The target was the plasmid stabilization system protein ParE from Parabacteroides.

Target sequence: MNNGYNIEWSDQATLDFEEIVQFLFNIWGETIVRKFVRSVDNELIRISTFPYAFPASSLKTGIRRCVLSKFNTIYYQVKDQTIYIVTIHDNRSNPELLKKKL

Starting nanobody (VHH) binder, numbered sequentially along the chain: QVQLQESGGGLVQAGGSLRLSCAASGTLFEFFAMGWYRQAPGKQREWVAGIGVFGQTNYADFVKGRFTISRDNAKNTVFLQMNSLKPEDTAVYYCNRARSRSADTDEPWGKGTQVTVSS

The two are predicted to dock like this:
Amino acid sequence: MNNGYNIEWSDQATLDFEEIVQFLFNIWGETIVRKFVRSVDNELIRISTFPYAFPASSLKTGIRRCVLSKFNTIYYQVKDQTIYIVTIHDNRSNPELLKKKL
Amino acid sequence: QVQLQESGGGLVQAGGSLRLSCAASGTLFEFFAMGWYRQAPGKQREWVAGIGVFGQTNYADFVKGRFTISRDNAKNTVFLQMNSLKPEDTAVYYCNRARSRSADTDEPWGKGTQVTVSS
């Protein structure tokens, strides 16, 4: 069965992902980067399979959140048959930055 | 950092096809979004197509339905299959790391590969 959900990335989410990858590579090297990328891929599969199983965010109507780890959360929106990745947020950063990204 | 080598350009008649390749060297190729860009003489470099880390593709309106971007992470290579070529597709084609649809980046550019489409 094809769930039919496309994944689209905002410019912000693309930047967030690349910043995290660069940070992890600089500190921990390639092995940790590969683990992070695999975990993102796995959660994107889960989101595309069960788009409404993850909690809604109280910060903005229509936004849902998928906790990736204690450090990062994927914020996304479901629009028709498209899952729009809004940001991959650093859970330890200033909450006002998150509101600006949503 | 990533160094880039474009290839596969050439002279082709309108309606024809070409496949461009972009060989990347350096680390972490598979973890960056990549794009194809082009520059005709006297014009600014413009975005053509992009492919994300997880294989998601997007295209400029002027090439939708004619061009296909793909990537092979095992070979550190990005491809652009160009079908139904038109004379207005004549340009030097470049690949690069894509953070957005803008060609304005601090990342170094390769030499590009010339595509010439004759009438």

All structures and effects on binding described here were computed rather than measured, and are best read as plausible estimates.

The first candidate changed binder alanine 33 to threonine, in CDR1, and predicted binding was essentially unchanged. Ala33 had formed a backbone hydrogen bond to target Glu18. Threonine kept that bond and added one through its hydroxyl, but the gain may have been offset by the cost of removing water from the polar groups. The starting design remained the parent, meaning the best design so far and the basis for the next candidate.

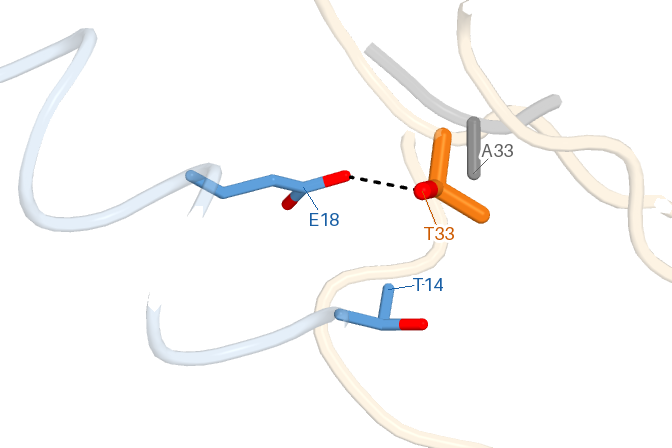
Alanine 33 to threonine beside target Thr14 and Glu18, with the old side chain in gray, the new one in orange and target residues in blue. These views use one predicted model apiece and draw its polar contacts as dashes; the text counts only contacts that most of the models share.

Two CDR3 substitutions, arginine 97 to asparagine and arginine 99 to tyrosine, were together expected to reduce affinity. Both arginines had formed salt bridges with target Glu18, and Arg99 had also rested against target Leu15. The candidate could not be placed reliably on the target. Removing positive charge near the glutamate was a plausible cause, although the two substitutions could not be assessed separately.

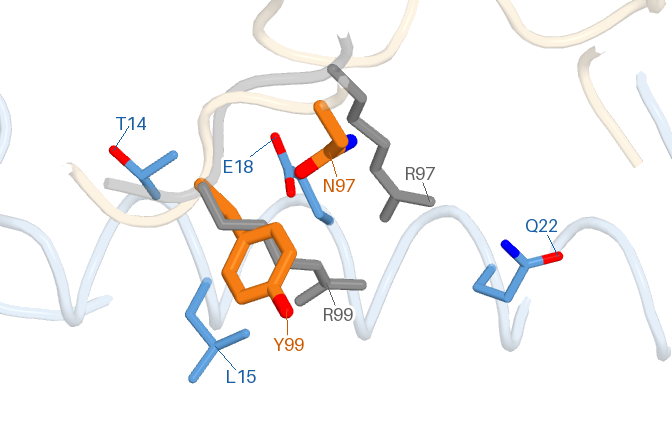
Arginine 97 to asparagine and arginine 99 to tyrosine, with target Thr14, Leu15, Glu18 and Gln22.

Changing phenylalanine 31 to arginine in CDR1, along with arginine 99 to phenylalanine in CDR3, was predicted to destabilize the complex severely. In the parent, Phe31 lay against target Val21, Val33, Arg34 and Val37. No dependable binding geometry emerged for the candidate. An arginine would probably be ill suited to these valines and the neighboring positive charge, while Phe99 could not maintain the salt bridge to target Glu18. Either change could have contributed.

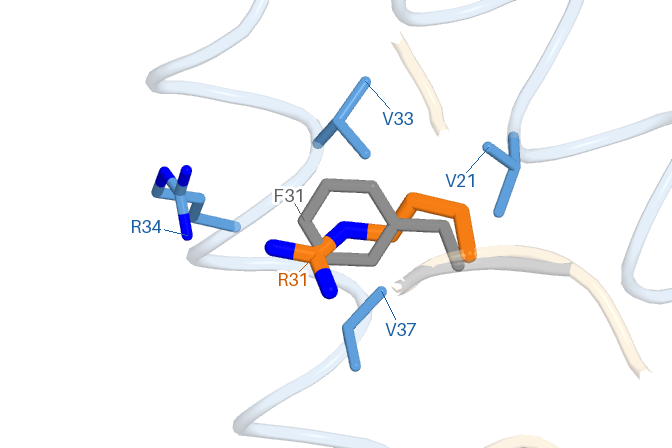
Phenylalanine 31 to arginine, with the candidate superimposed on the parent's pose beside target Val21, Val33, Arg34 and Val37.

Alanine 33 to threonine was next paired with valine 53 to proline, in CDR2, and predicted affinity rose. The contacts offered little explanation: residue 33 retained its backbone hydrogen bond to target Glu18, and proline touched target Phe17 as valine had. Because Thr33 alone had been neutral, the benefit probably came from the proline or from the combination. Proline restricts the backbone and may have held CDR2 in a suitable shape. Both substitutions were carried forward.

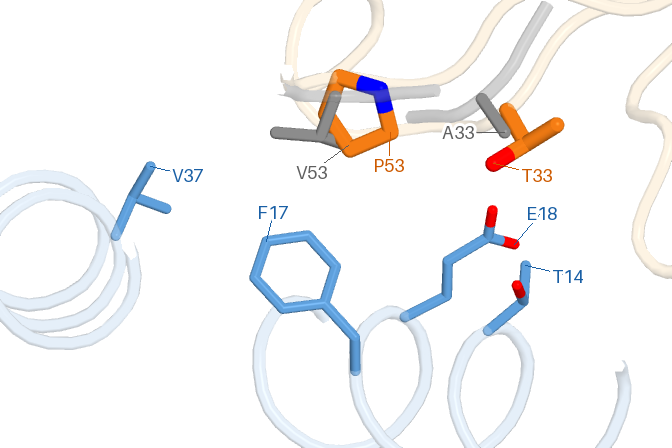
Alanine 33 to threonine and valine 53 to proline, with target Thr14, Phe17, Glu18 and Val37.

For leucine 28 to glutamate, in CDR1, the predicted effect was strongly negative. Leu28 had packed against target Phe25, whereas the candidate's position on the target was uncertain. A carboxylate is costly to bury against an aromatic ring, so the result suggested that this site needed a nonpolar side chain. The parent was retained.

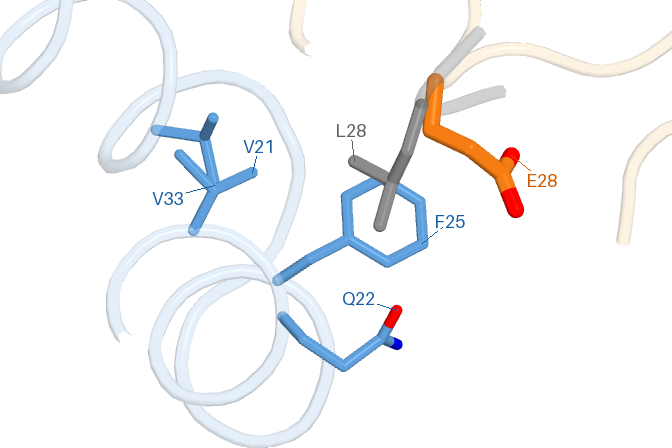
Leucine 28 to glutamate near target Val21, Gln22, Phe25 and Val33.

Serine 102 to glycine, in CDR3, was predicted to stabilize the complex. Neither residue made persistent contact with the target, but packing changed elsewhere. Binder Leu28 reached target Val33, binder Phe31 gained target Phe17 while leaving Arg34, and binder Phe32 met target Val21. Binder Phe54 withdrew from target Val37 and Val40. Glycine permits backbone conformations that serine disfavors, so any benefit was probably indirect. This candidate became the parent.

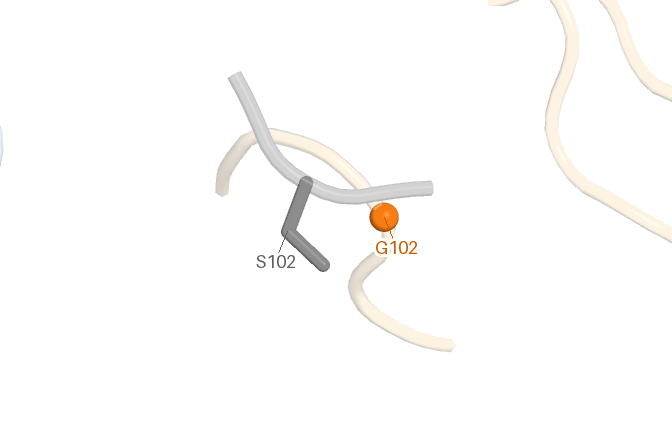
Serine 102 to glycine, with no target residue near enough to be shown.

When threonine 33 was changed to asparagine, predicted affinity fell. In this parent, Thr33 bonded to target Glu18 through both its backbone and its side chain, whereas Asn33 only grazed target Thr14 and Glu18. Binder Pro53 and Gln56 also lost their contacts with target Thr14, although binder Arg97 regained its salt bridge to Glu18. Polarity alone seemed insufficient, perhaps because the longer amide fitted poorly where alanine and threonine had both allowed the backbone bond.

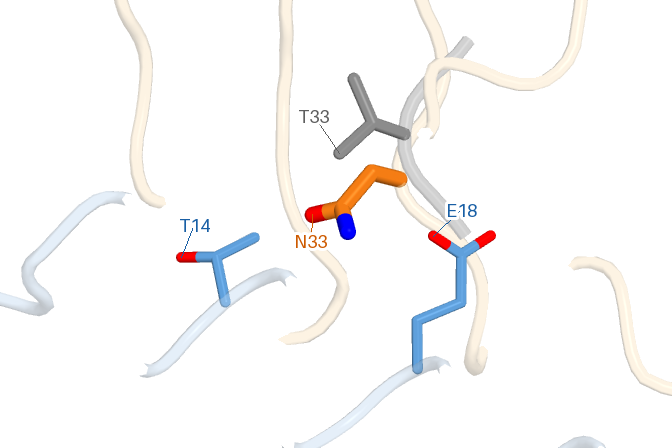
Threonine 33 to asparagine beside target Thr14 and Glu18.

The substitution of leucine 28 to methionine was expected to reduce affinity greatly. Methionine preserved the contacts with target Phe25 and Val33 and extended to target Glu30. However, binder Phe31 lost target Phe17 and Val21, and binder Phe32 lost target Glu18. The longer, more flexible side chain may have disturbed the seating of CDR1, implying that shape mattered here as well as hydrophobicity.

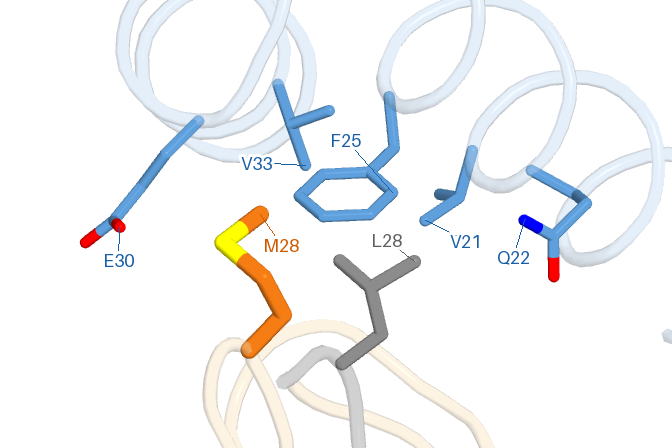
Leucine 28 to methionine among target Val21, Gln22, Phe25, Glu30 and Val33.

With arginine 97 changed to isoleucine, predicted binding was reduced. Arg97 donated a hydrogen bond to target Gln22 in this parent, and the shorter, nonpolar isoleucine found no lasting partner. The binder shifted on the target, separating its Leu28 from target Val33 and its Phe31 from target Phe17 and Val21. The long polar side chain had probably helped to set the binder's orientation, and Arg97 was kept.

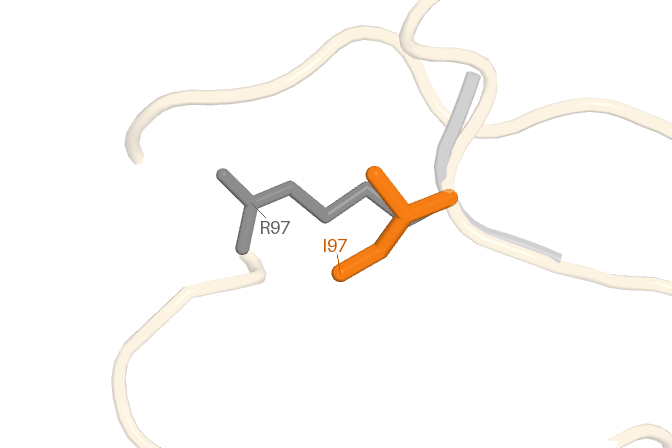
Arginine 97 to isoleucine, with the parent superimposed on the new pose and no target residue near enough to be shown.

A candidate combining leucine 28 to phenylalanine with phenylalanine 31 to tyrosine was predicted to destabilize the complex. Phe28 lay against target Glu30 instead of Phe25 and Val33. Tyr31 hydrogen bonded to target Arg34 and packed against it and Val37, but gave up target Phe17, Val21 and Val33. The binder moved, losing the salt bridge from its Glu30 to target Arg34 and the backbone bond from its Thr33 to target Glu18. Added bulk or the new hydroxyl may have displaced CDR1, but neither substitution was tested alone.

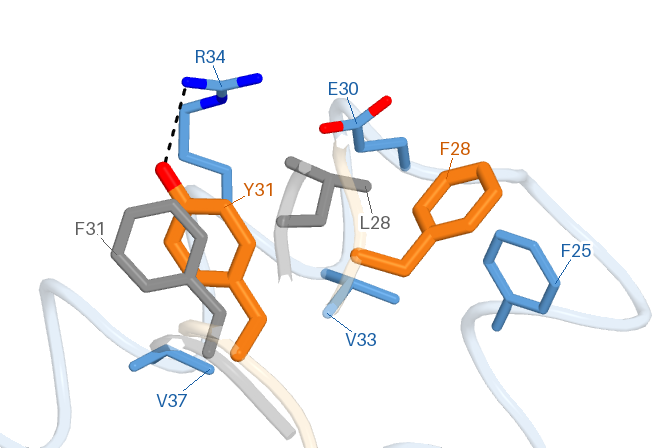
Leucine 28 to phenylalanine and phenylalanine 31 to tyrosine, with the parent superimposed on the new pose beside target Phe25, Glu30, Val33, Arg34 and Val37.

Threonine 33 to isoleucine and proline 53 to arginine were introduced together, and predicted affinity fell sharply. In the parent, Thr33 hydrogen bonded to target Glu18 and Pro53 rested on target Thr14. The candidate's binding mode was too uncertain for contacts to be assigned. Isoleucine removed a hydroxyl, and arginine replaced a compact, rigid residue with a long, charged one, so either could have spoiled the fit.

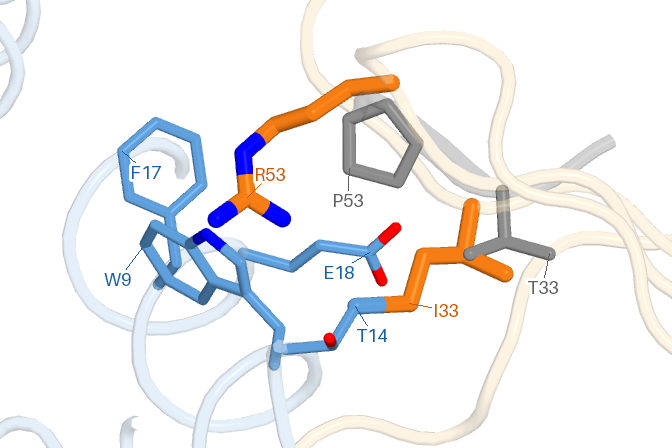
Threonine 33 to isoleucine and proline 53 to arginine, with target Trp9, Thr14, Phe17 and Glu18.

In CDR2, phenylalanine 54 to leucine had a negative predicted effect. Leucine still touched target Trp9 and Phe17 and additionally reached Val37, Val40 and Asp41. Meanwhile, binder Leu28 lost target Val33, and binder Phe31 lost target Phe17 and Val21. A flat ring may have suited the target's aromatic side chains better, and leucine's broader contacts apparently did not compensate for the changes in CDR1.

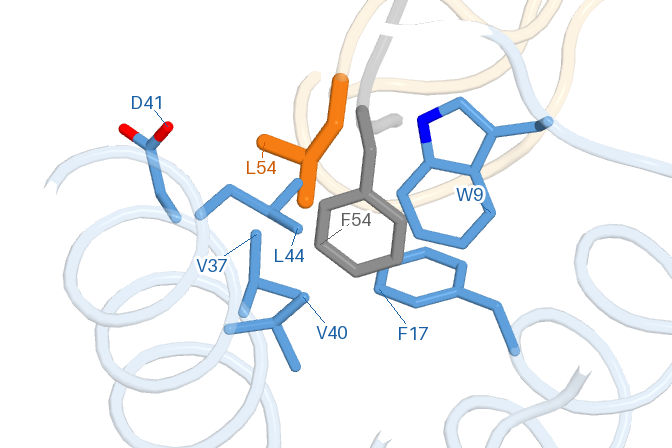
Phenylalanine 54 to leucine, with the parent superimposed on the new pose beside target Trp9, Phe17, Val37, Val40, Asp41 and Leu44.

Changing binder glutamate 30 to tyrosine, in CDR1, was expected to reduce affinity substantially. The salt bridge to target Arg34 gave way to a hydrogen bond, and the adjacent binder Phe31 again parted from target Phe17 and Val21. A neutral hydrogen bond appeared to be a poor replacement for the charge pair, which may also have helped to position the loop.

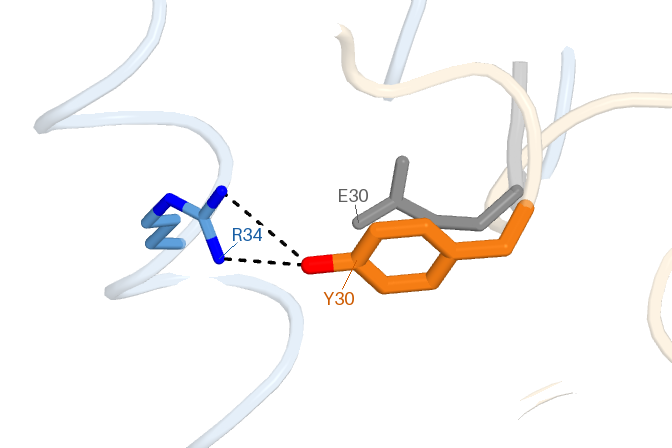
Binder glutamate 30 to tyrosine beside target Arg34.

Leucine 28 to isoleucine was expected to enhance affinity. Isoleucine contacted target Phe25 and Val33 just as leucine had, and binder Phe31 regained target Arg34. That contact had also appeared in unfavorable candidates, so it did not explain the result by itself. With leucine's size but a branch nearer the backbone, isoleucine may have fitted the nonpolar surface with less freedom of movement. Ile28 was incorporated into the parent.

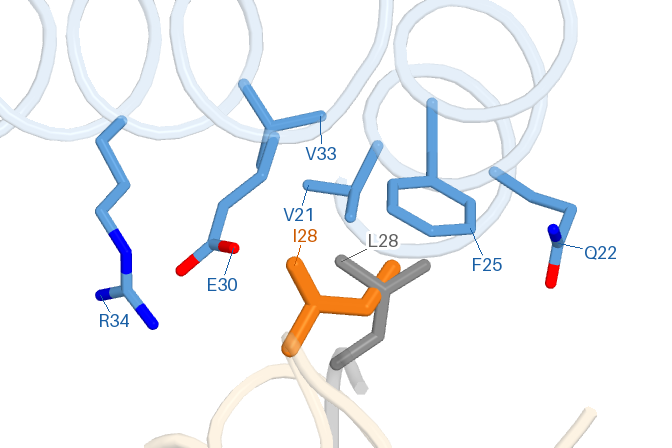
Leucine 28 to isoleucine among target Val21, Gln22, Phe25, Glu30, Val33 and Arg34.

Serine 100 to glycine, in CDR3, was predicted to destabilize the complex markedly. Ser100 had only brushed target Leu15, while glycine formed a backbone hydrogen bond to target Glu18. The binder nevertheless changed position, and its Thr27 lost target Glu30 while its Phe31 lost target Phe17 and Val21. Serine may have supported a loop conformation that glycine loosened, in contrast to the same exchange at position 102.

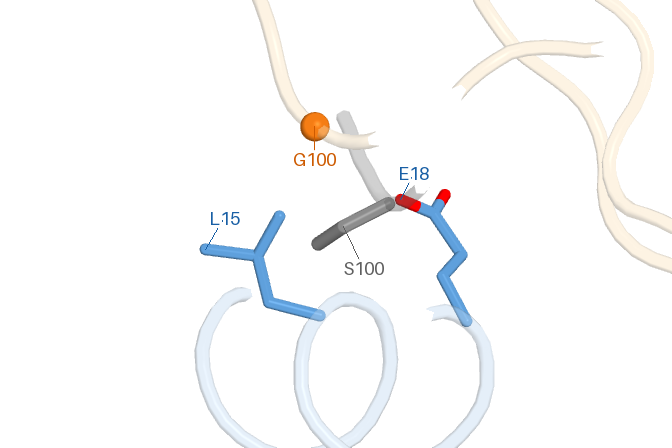
Serine 100 to glycine, with the parent superimposed on the new pose beside target Leu15 and Glu18.

Phenylalanine 54 to leucine was then tested in the parent carrying Ile28, and predicted binding was again reduced. Leucine kept target Trp9 and Phe17, lost Thr14, and extended to Val37, Val40 and Asp41. Binder Phe31 separated from target Phe17 and Val21, and binder Phe32 from target Glu18. A similar result in two backgrounds strengthened the inference that the aromatic ring helped to seat both loops.

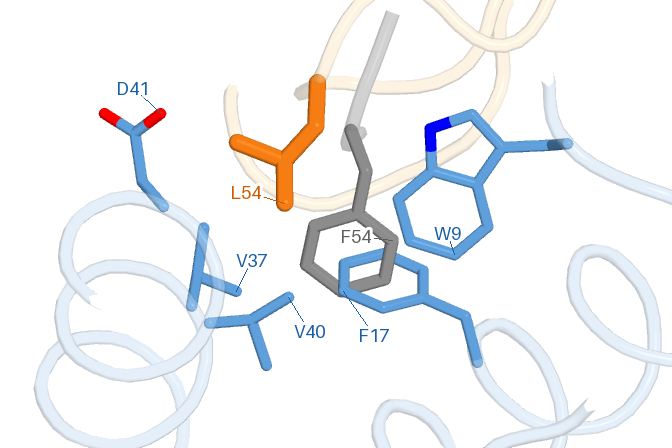
Phenylalanine 54 to leucine, with the parent superimposed on the new pose beside target Trp9, Phe17, Val37, Val40 and Asp41.

Threonine 33 to alanine and proline 53 to valine restored the starting residues at both positions, and the predicted effect was strongly negative. In the parent, Thr33 bonded to target Glu18 and Pro53 lay against target Thr14 and Phe17. The candidate had no well-defined placement, even though the starting design had accommodated both residues. The substitutions adopted since may therefore have depended on Thr33, Pro53 or both, and the pair was kept.

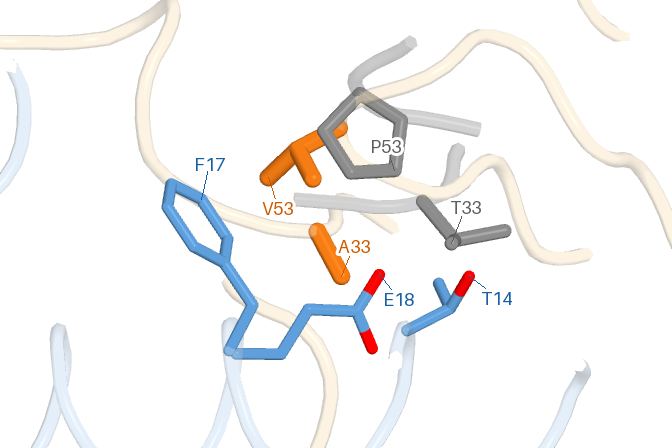
Threonine 33 to alanine and proline 53 to valine, with target Thr14, Phe17 and Glu18.

With glycine 52 changed to asparagine, in CDR2, predicted binding was improved. Gly52 had made no consistent contact, and asparagine only lightly touched target Thr14. Binder Pro53 left Thr14, and binder Gln56 exchanged its hydrogen bond to that residue for one to the backbone of target Trp9. The benefit may have come from this local rearrangement more than from the asparagine's own contact. The substitution was retained.

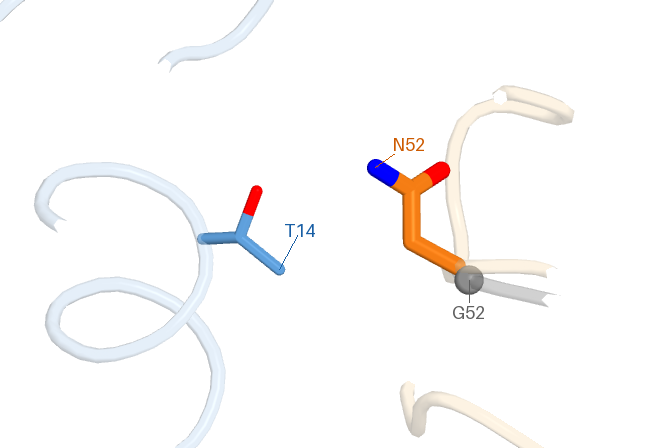
Glycine 52 to asparagine beside target Thr14.

This candidate was the best overall, with predicted binding greatly improved over the starting design and a confidently modelled interface. It carried leucine 28 to isoleucine, alanine 33 to threonine, glycine 52 to asparagine, valine 53 to proline and serine 102 to glycine.

Final sequence: QVQLQESGGGLVQAGGSLRLSCAASGTIFEFFTMGWYRQAPGKQREWVAGINPFGQTNYADFVKGRFTISRDNAKNTVFLQMNSLKPEDTAVYYCNRARSRGADTDEPWGKGTQVTVSS

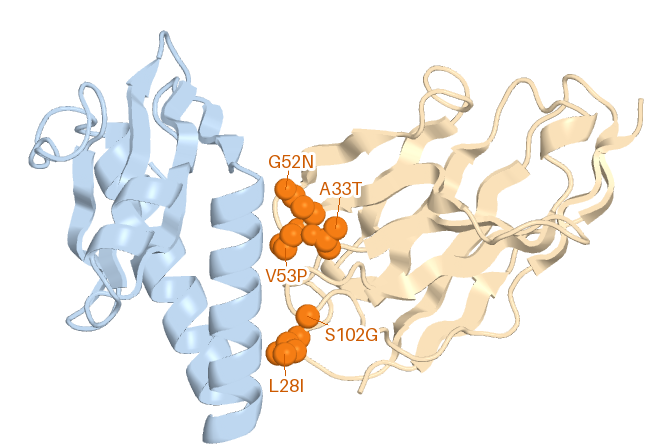
The whole final complex, with the target in pale blue, the binder in pale orange and side chains that differ from the starting design as orange spheres.

Taken together, the predictions favored a binder that covered the target's nonpolar helical surface with closely fitting CDR1 and CDR2 side chains. They preferred a compact, branched isoleucine at position 28 against target Phe25 and Val33, phenylalanine at 31 against target Phe17, Val21, Val33, Arg34 and Val37, and an aromatic ring at 54 against target Trp9, Thr14 and Phe17. Around this core, they favored an acidic residue at binder position 30 opposite target Arg34, a small threonine at 33 bonded to target Glu18 and combined with proline at 53, and arginine at 97 reaching target Gln22. Binder Asn52 and Gly102 appeared to help indirectly, the former accompanied by a bond from binder Gln56 to the backbone of target Trp9.

The predictions disfavored glutamate or methionine at binder position 28, tyrosine at 30, asparagine at 33, leucine at 54, isoleucine at 97 and glycine at 100, as well as the paired substitutions that removed Phe31 or Arg99. Additional contacts at a substituted position were a poor guide to predicted affinity. The more consistent warning sign was the loss of packing between binder Phe31 and target Phe17 and Val21.